User: Which surface does this minibinder cover? Its target is a sigma 54 modulation/S30EA-like ribosomal protein from Pseudomonadota.

Target: MRIKISTDNSMDGSEGLANAIRDLVQNELTNLEDHISSIEVHLSNPVGGTKGETEKHCMLEARLKGQKPTVVTHTALTAEQAAKGAASKMKSSLGSILGKQGDDHQSIRGDLEG

Starting binder: NEEDEDEANYPEPDIEEQVETMKLFLDDYKINYRRLAASVKAAGGSASEADLRRLARLARDIRRLERIYKAMLKVREKLKLAALQ

Predicted starting complex, target first:
């Protein structure tokens, strides 16, 4: 699973931040990584937010094998929190798309020998 | 169908909120692009390689975000039609 980080330029050059976000996204989605080809993480930190807004926005785009891409967004006070929230939403969405909640890869086939 | 070429899954809770967030993303990236482009033009031949690379990255990201934004607008329209029934 490849994870690419892109920013609005305001956070450019922070290797520590990029690595932390990559780790957060990897950790959140590790159980689904066999289904994910790549993830792009886009971060926005508007400098001139109206009336002193300092919220950070994160958008994740996950490319799946044989599926349409999935896109989620999340807003938080820090880039890390925005990325973690977006990754959590992605995990929920992909879980639903790849198989209904509670459905696993047909673990019931063992009952055929009865 | 051409509707299926750029389709993606835009899960809950609110497509309206996601569309708004993507507009803010695009506006922010475009403002940063114009500001950096102006800085590079003002520097002339003295523009740093780092700034030139940043400008190229912003241009690529803006194109990608525009495709995602357009796809979200299509999903919003589809959901509006479904709500009308």
């Amino acid at each position: 699973m490849r994870i690419k980080i892109s920013t609005d330029n305001s956070m450019d050059g922070s290797e520590g931040l990029a690595n932390a976000i990559r780790d957060l996204v990897q950790n959140e989605l590790t159980n689904l990584e066999d289904h994910i080809s790549s993830i792009e993480v886009h971060l926005s930190n508007p400098v001139g937010g109206t009336k002193g807004e300092t919220e950070k926005h994160c958008m994740l785009e996950a490319r799946l094998k044989g599926q349409k891409p999935t896109v989620v967004t999340h807003t938080a006070l820090t880039a890390e929190q925005a990325a973690k929230g977006a990754a959590s939403k992605m995990k929920s969405s992909l879980g639903s798309i790849l198989g209904k909640q509670g459905d696993d890869h047909q673990s019931i086939r063992g009952d055929l020998e009865g | 169908n051409e509707e299926d070429e750029d389709e993606a899954n835009y899960p809950e809770p609110d497509i309206e909120e996601q569309v708004e967030t993507m507009k803010l993303f695009l506006d922010d990236y475009k403002i940063n692009y114009r500001r950096l482009a102006a800085s590079v033009k003002a520097a002339g031949g003295s523009a740093s390689e780092a700034d030139l690379r940043r400008l190229a990255r912003l241009a690529r990201d803006i194109r990608r975000l525009e495709r995602i934004y357009k796809a979200m607008l299509k999903v919003r329209e589809k959901l509006k039609l479904a709500a009308l029934q």

Reply: It covers a face of the target's sheet, including H42, H57, M59 and V71, plus neighboring loops and a helix edge. The binder meets it with an N-terminal loop and two helices. All structures and binding changes here come from computation, not experiment.

User: What happens if the binder gets M to W at position 22 and F to N at position 25?

Reply: Predicted binding is much weaker. In the first helix, M22 rests on target M59, and F25 spans target residues 42–44 and 57–59. The variant has no reliable placement, perhaps because tryptophan crowds the interface or asparagine strips away nonpolar cover.

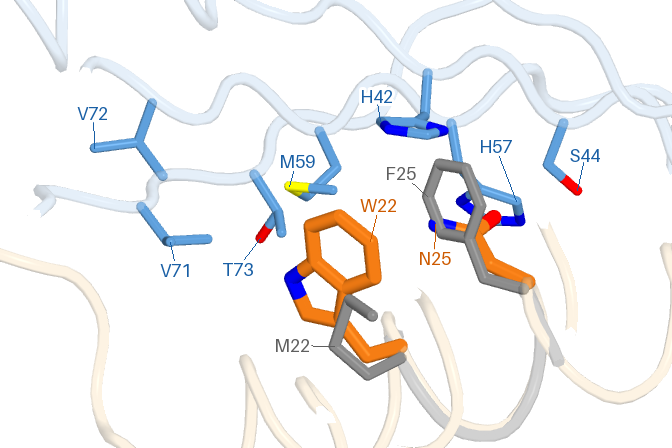
Positions 22 (M to W) and 25 (F to N) overlaid on the starting pose near target H42, H57 and M59, with old side chains gray, new ones orange and target residues blue. Dashes in these pictures mark polar contacts in a single prediction; the discussion ignores those that don't recur across predictions.

User: And E to K at position 7, with D to E at position 28?

Reply: The pair is predicted to be deleterious. The binder's loop loses its contact with target K68, which lysine may repel. E28 trades a hydrogen bond with target S44 for one with V47's backbone, and still sits beside the like-charged D8.

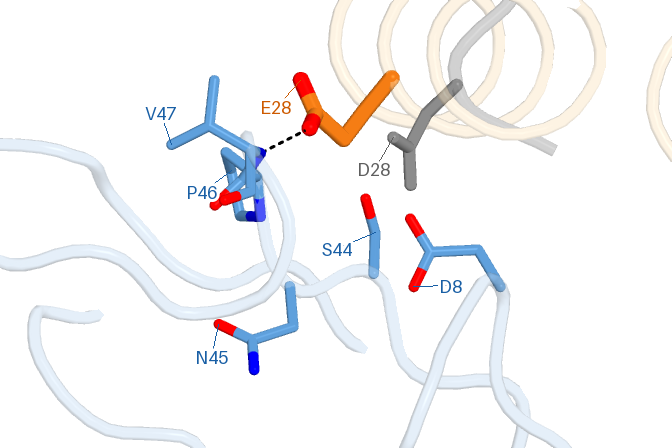
D to E at position 28, beside target D8, S44 and V47.

User: What about N to M at position 9 and Y to H at position 29?

Reply: Predicted binding drops sharply. Binder N9 pairs with the backbone of target P69 and V71 and hydrogen-bonds to T70, while Y29 bonds to the backbone of target T7, D8 and L43. The new pose is too uncertain to show which change matters.

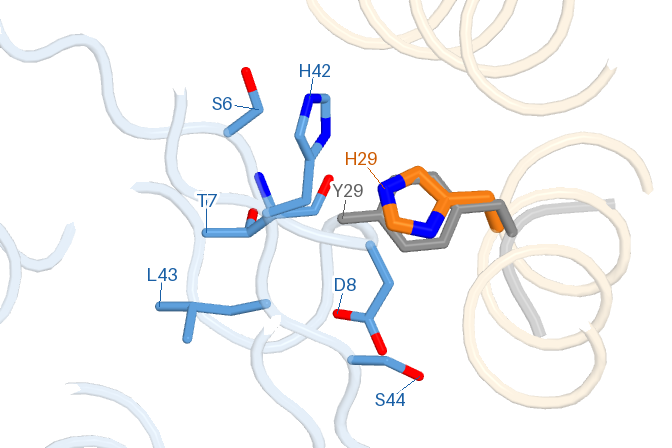
Y to H at position 29, overlaid on the starting pose near target T7, D8 and L43.

User: P to D at position 11, plus F to L at position 25?

Reply: This is predicted to be strongly deleterious, with no convincing complex. Binder P11 lies against target T70, V72 and S93, where aspartate would replace a rigid, nonpolar ring with a charge. Leucine may also fit F25's site poorly.

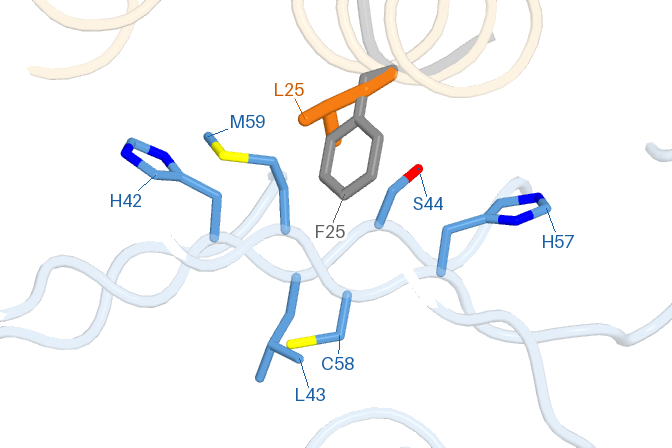
F to L at position 25, overlaid on the starting pose near target H42, H57 and M59.

User: How about A to G at position 8 and Y to K at position 10?

Reply: Predicted binding is weaker. These loop positions let go of target P69 and V71, respectively, and N9 between them loses its backbone pairing. Flexible glycine and charged lysine may hold the loop less well against the strand.

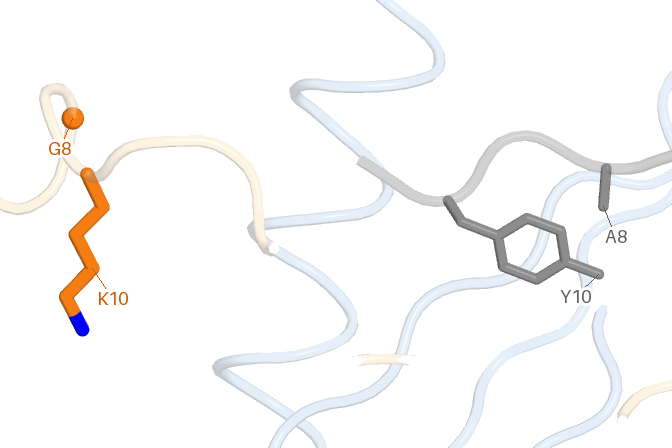
Positions 8 (A to G) and 10 (Y to K), with the old binder overlaid on the new pose and no target residue close enough to draw.

User: F to Y at position 25, with R to N at position 54?

Reply: The predicted effect is heavily deleterious, and the docking becomes unreliable. Tyrosine adds a hydroxyl to F25's closely packed site, while asparagine cannot keep the second helix's salt bridge from R54 to target D12. Either could be responsible.

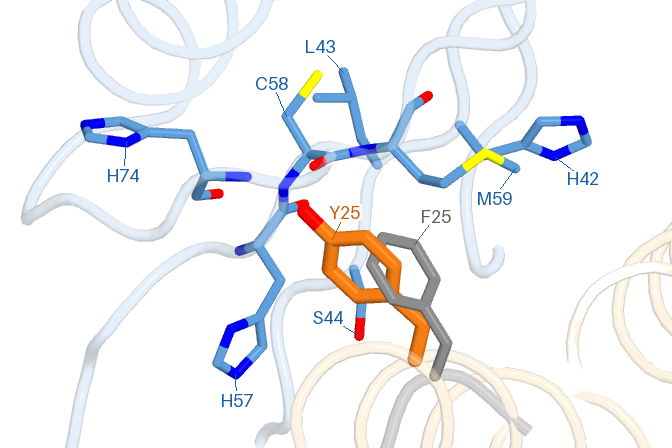
F to Y at position 25, overlaid on the starting pose near target H42, H57 and M59.

User: And P to Q at position 11, with F to L at position 25?

Reply: Predicted binding is again far weaker, without a trustworthy pose. Uncharged glutamine at the site facing target V72 does not rescue the design. Both leucine designs also remove P11, so leucine's cost and proline's value remain entangled.

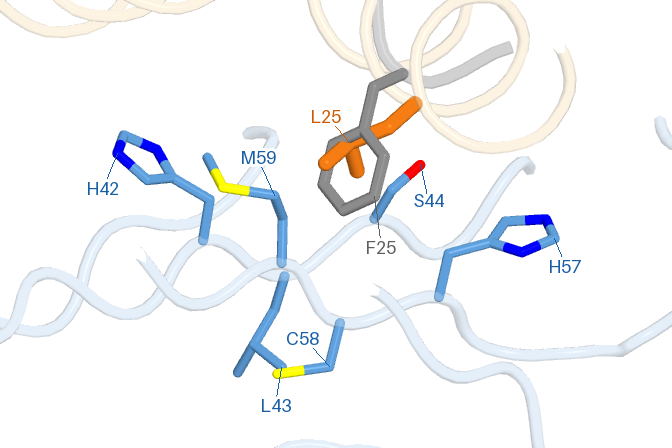
F to L at position 25, superimposed on the starting pose by target S44, C58 and M59.

User: What about F to I at position 25 and Y to F at position 29?

Reply: Together they are predicted to be beneficial, making this the current lead. I25 keeps target S44, H57, C58 and M59 but leaves H42 and L43. F29 gives up tyrosine's hydrogen bonds, stays on L43 and picks up H42. The two nonpolar side chains seem to divide this patch well, though neither earns the credit alone.

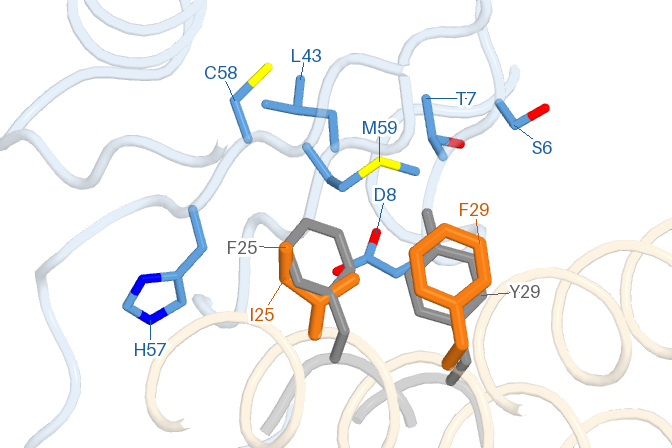
Positions 25 (F to I) and 29 (Y to F), against target T7, L43, H57 and M59.

User: From there, E to F at position 7 and L to A at position 65?

Reply: Predicted binding falls steeply, and no dependable pose emerges. In the current lead, E7 only grazes target K68 and P69, whereas L65 in the second helix leans on target H42. Alanine may leave a gap there, or phenylalanine may disturb the loop.

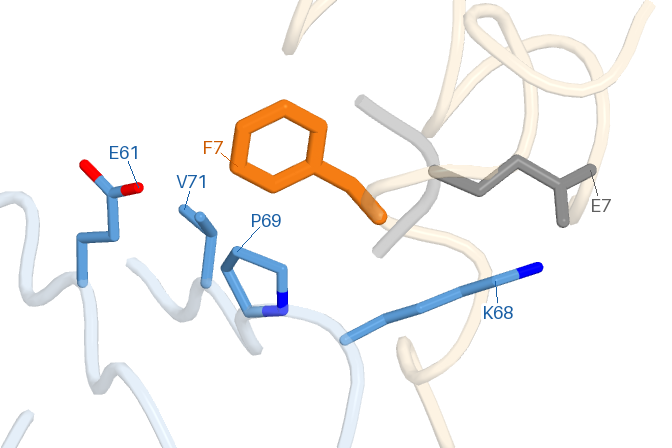
E to F at position 7, near target K68 and P69.

User: Y to F at position 10, with M to S at position 22?

Reply: Predicted binding is stronger, so both mutations join the current lead. F10 still covers target V71, a nonpolar partner with no evident use for a hydroxyl. S22 leaves target T73 and only brushes M59, while binder P11 picks up target T70 and S93. Less bulk may let the loop settle, but the contacts do not establish that.

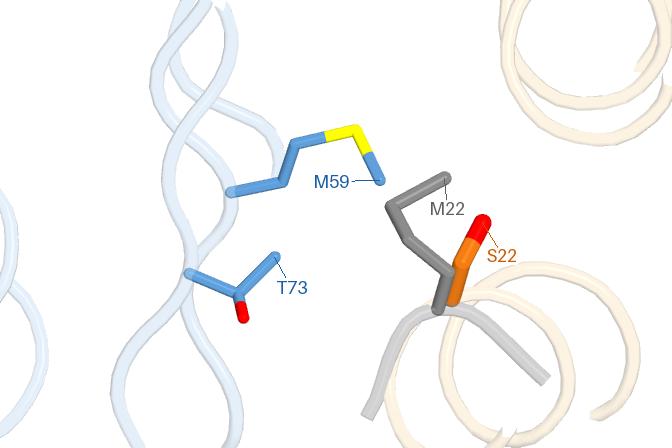
M to S at position 22, near target M59 and T73.

User: Next, Q to D at position 18 and I to V at position 62?

Reply: The combination is predicted to be deleterious. Binder Q18 hardly reaches the target, whereas D18 gains a hydrogen bond to target T73 and a salt bridge to K89. However, binder P11 slips off target T70 and S93, and E12 off V72, possibly outweighing those gains. Position 62 makes no lasting target contact either way.

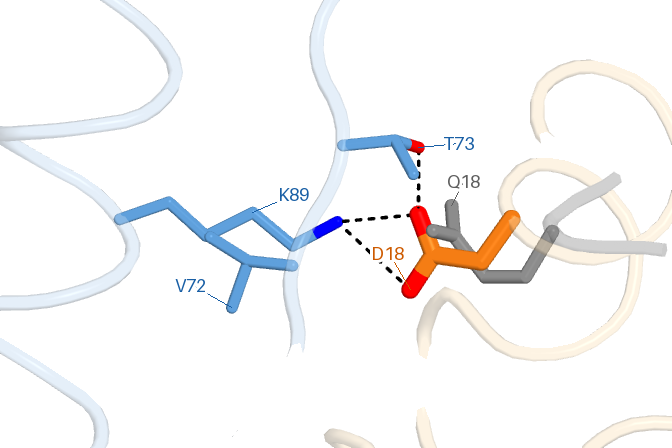
Q to D at position 18, near target V72, T73 and K89.

User: P to E at position 11, and L to Y at position 58?

Reply: Predicted binding weakens. E11 keeps target V72 and hydrogen-bonds to S93 but loses T70. Y58 turns marginal contact with target T7 and D8 into hydrogen bonds with target N9. Meanwhile, binder E12 loses target V72, T73 and K89, suggesting that proline helps position its neighbor.

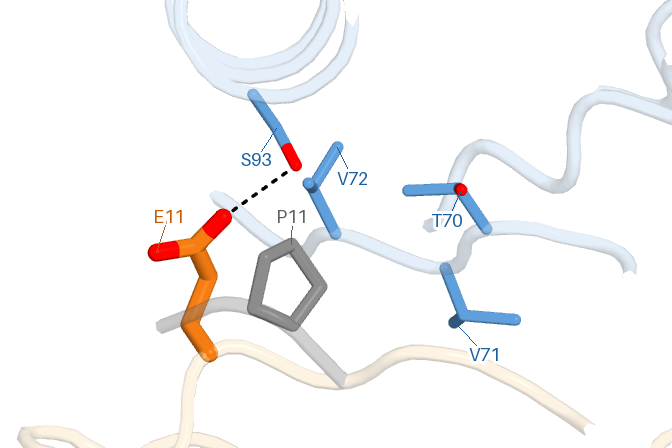
P to E at position 11, beside target T70, V72 and S93.

User: What of E to P at position 12, with Q to D at position 18?

Reply: These mutations are predicted to be deleterious. Proline gives up E12's packing on target V72, hydrogen bond to T73's backbone and salt bridge with K89. D18 engages the latter two, but binder P11 again leaves target T70 and S93, so the exchange seems a poor one.

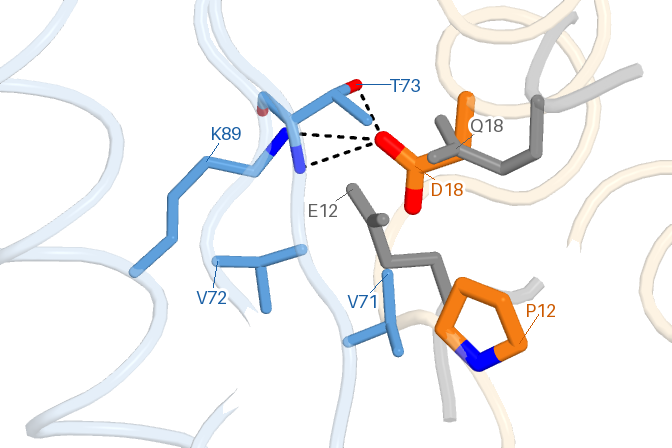
Positions 12 (E to P) and 18 (Q to D), near target V72, T73 and K89.

User: F to V at position 10, plus R to E at position 35?

Reply: Predicted binding is weaker than the current lead's. Valine scarcely reaches target V71, and binder P11 and E12 shed contacts, suggesting that the larger ring supports the loop. Position 35 loses only a glancing touch on target V47.

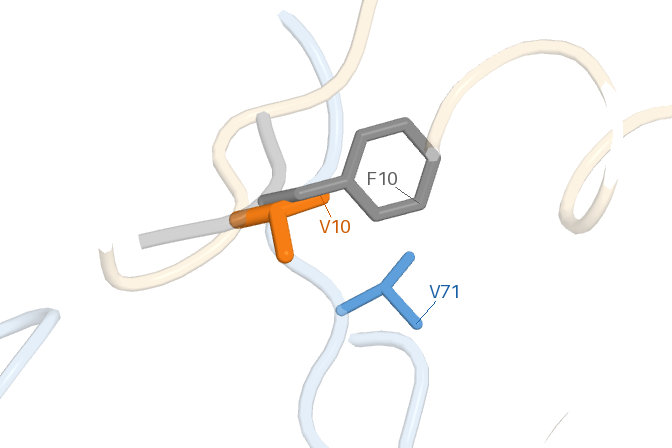
F to V at position 10, facing target V71.

User: And N to A at position 9, with I to F at position 31?

Reply: The predicted effect is deleterious. A9 preserves the backbone pairing but loses packing on target K68 and T70, and binder E12 leaves target V72 and T73. Position 31 has no persistent target contact before or after, so the missing asparagine side chain is the likelier cause.

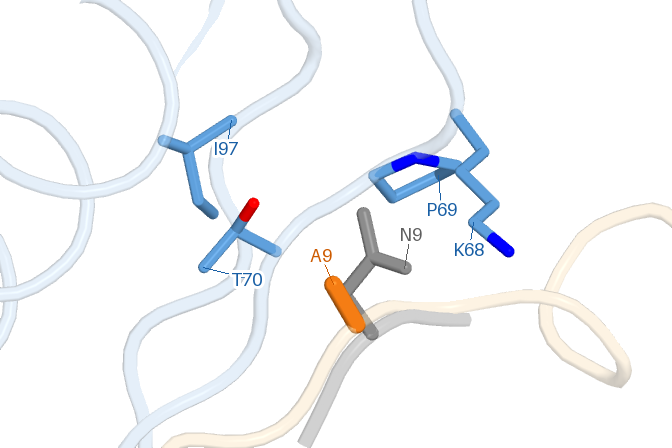
N to A at position 9, near target K68, P69 and T70.

User: A to W at position 8, and R to Y at position 35?

Reply: This design is predicted to be neutral, and the current lead stays. W8 keeps target P69, adds V71 and hydrogen-bonds to E61. Y35 loses the faint contact with target V47, and binder E12 again leaves target V72 and T73. Gains and losses may cancel.

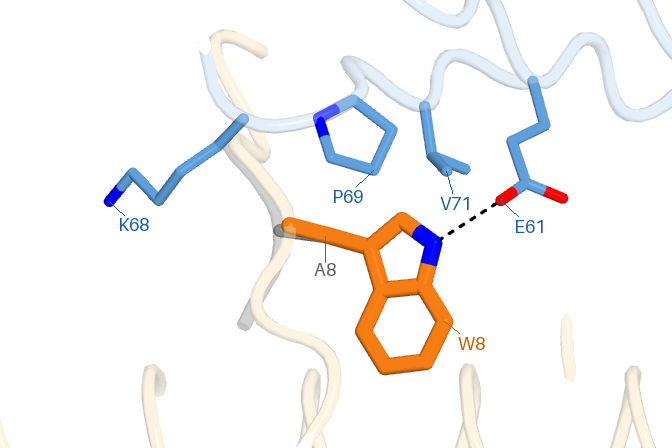
A to W at position 8, beside target E61, P69 and V71.

User: Which design is best overall, and what does this target want?

Reply: The best carries F10, S22, I25 and F29. Its predicted binding is much stronger than the starting binder's, with a confidently modelled interface.

Final binder: NEEDEDEANFPEPDIEEQVETSKLILDDFKINYRRLAASVKAAGGSASEADLRRLARLARDIRRLERIYKAMLKVREKLKLAALQ

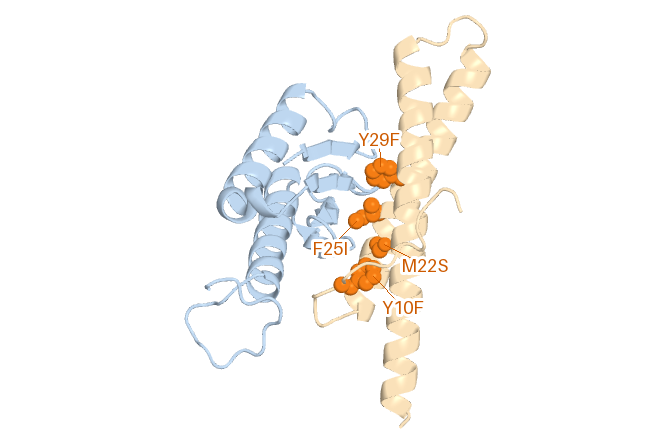
The final complex, with target pale blue, binder pale orange and mutated side chains as orange spheres.

The predictions favor a binder loop fitted along target residues 68–73: N9 pairing with the backbone, an aromatic ring at position 10 over target V71, rigid P11 against V72, and acidic E12 reaching K89. On the sheet, they favor nonpolar I25 and F29 together, with binder L65 and I68 covering target M59 and room for a small residue at position 22.

They disfavor designs with asparagine, leucine or tyrosine at position 25, or alanine at position 65, and those that add polar contacts while loosening the loop. Because every mutation comes in a pair, individual preferences remain inferences.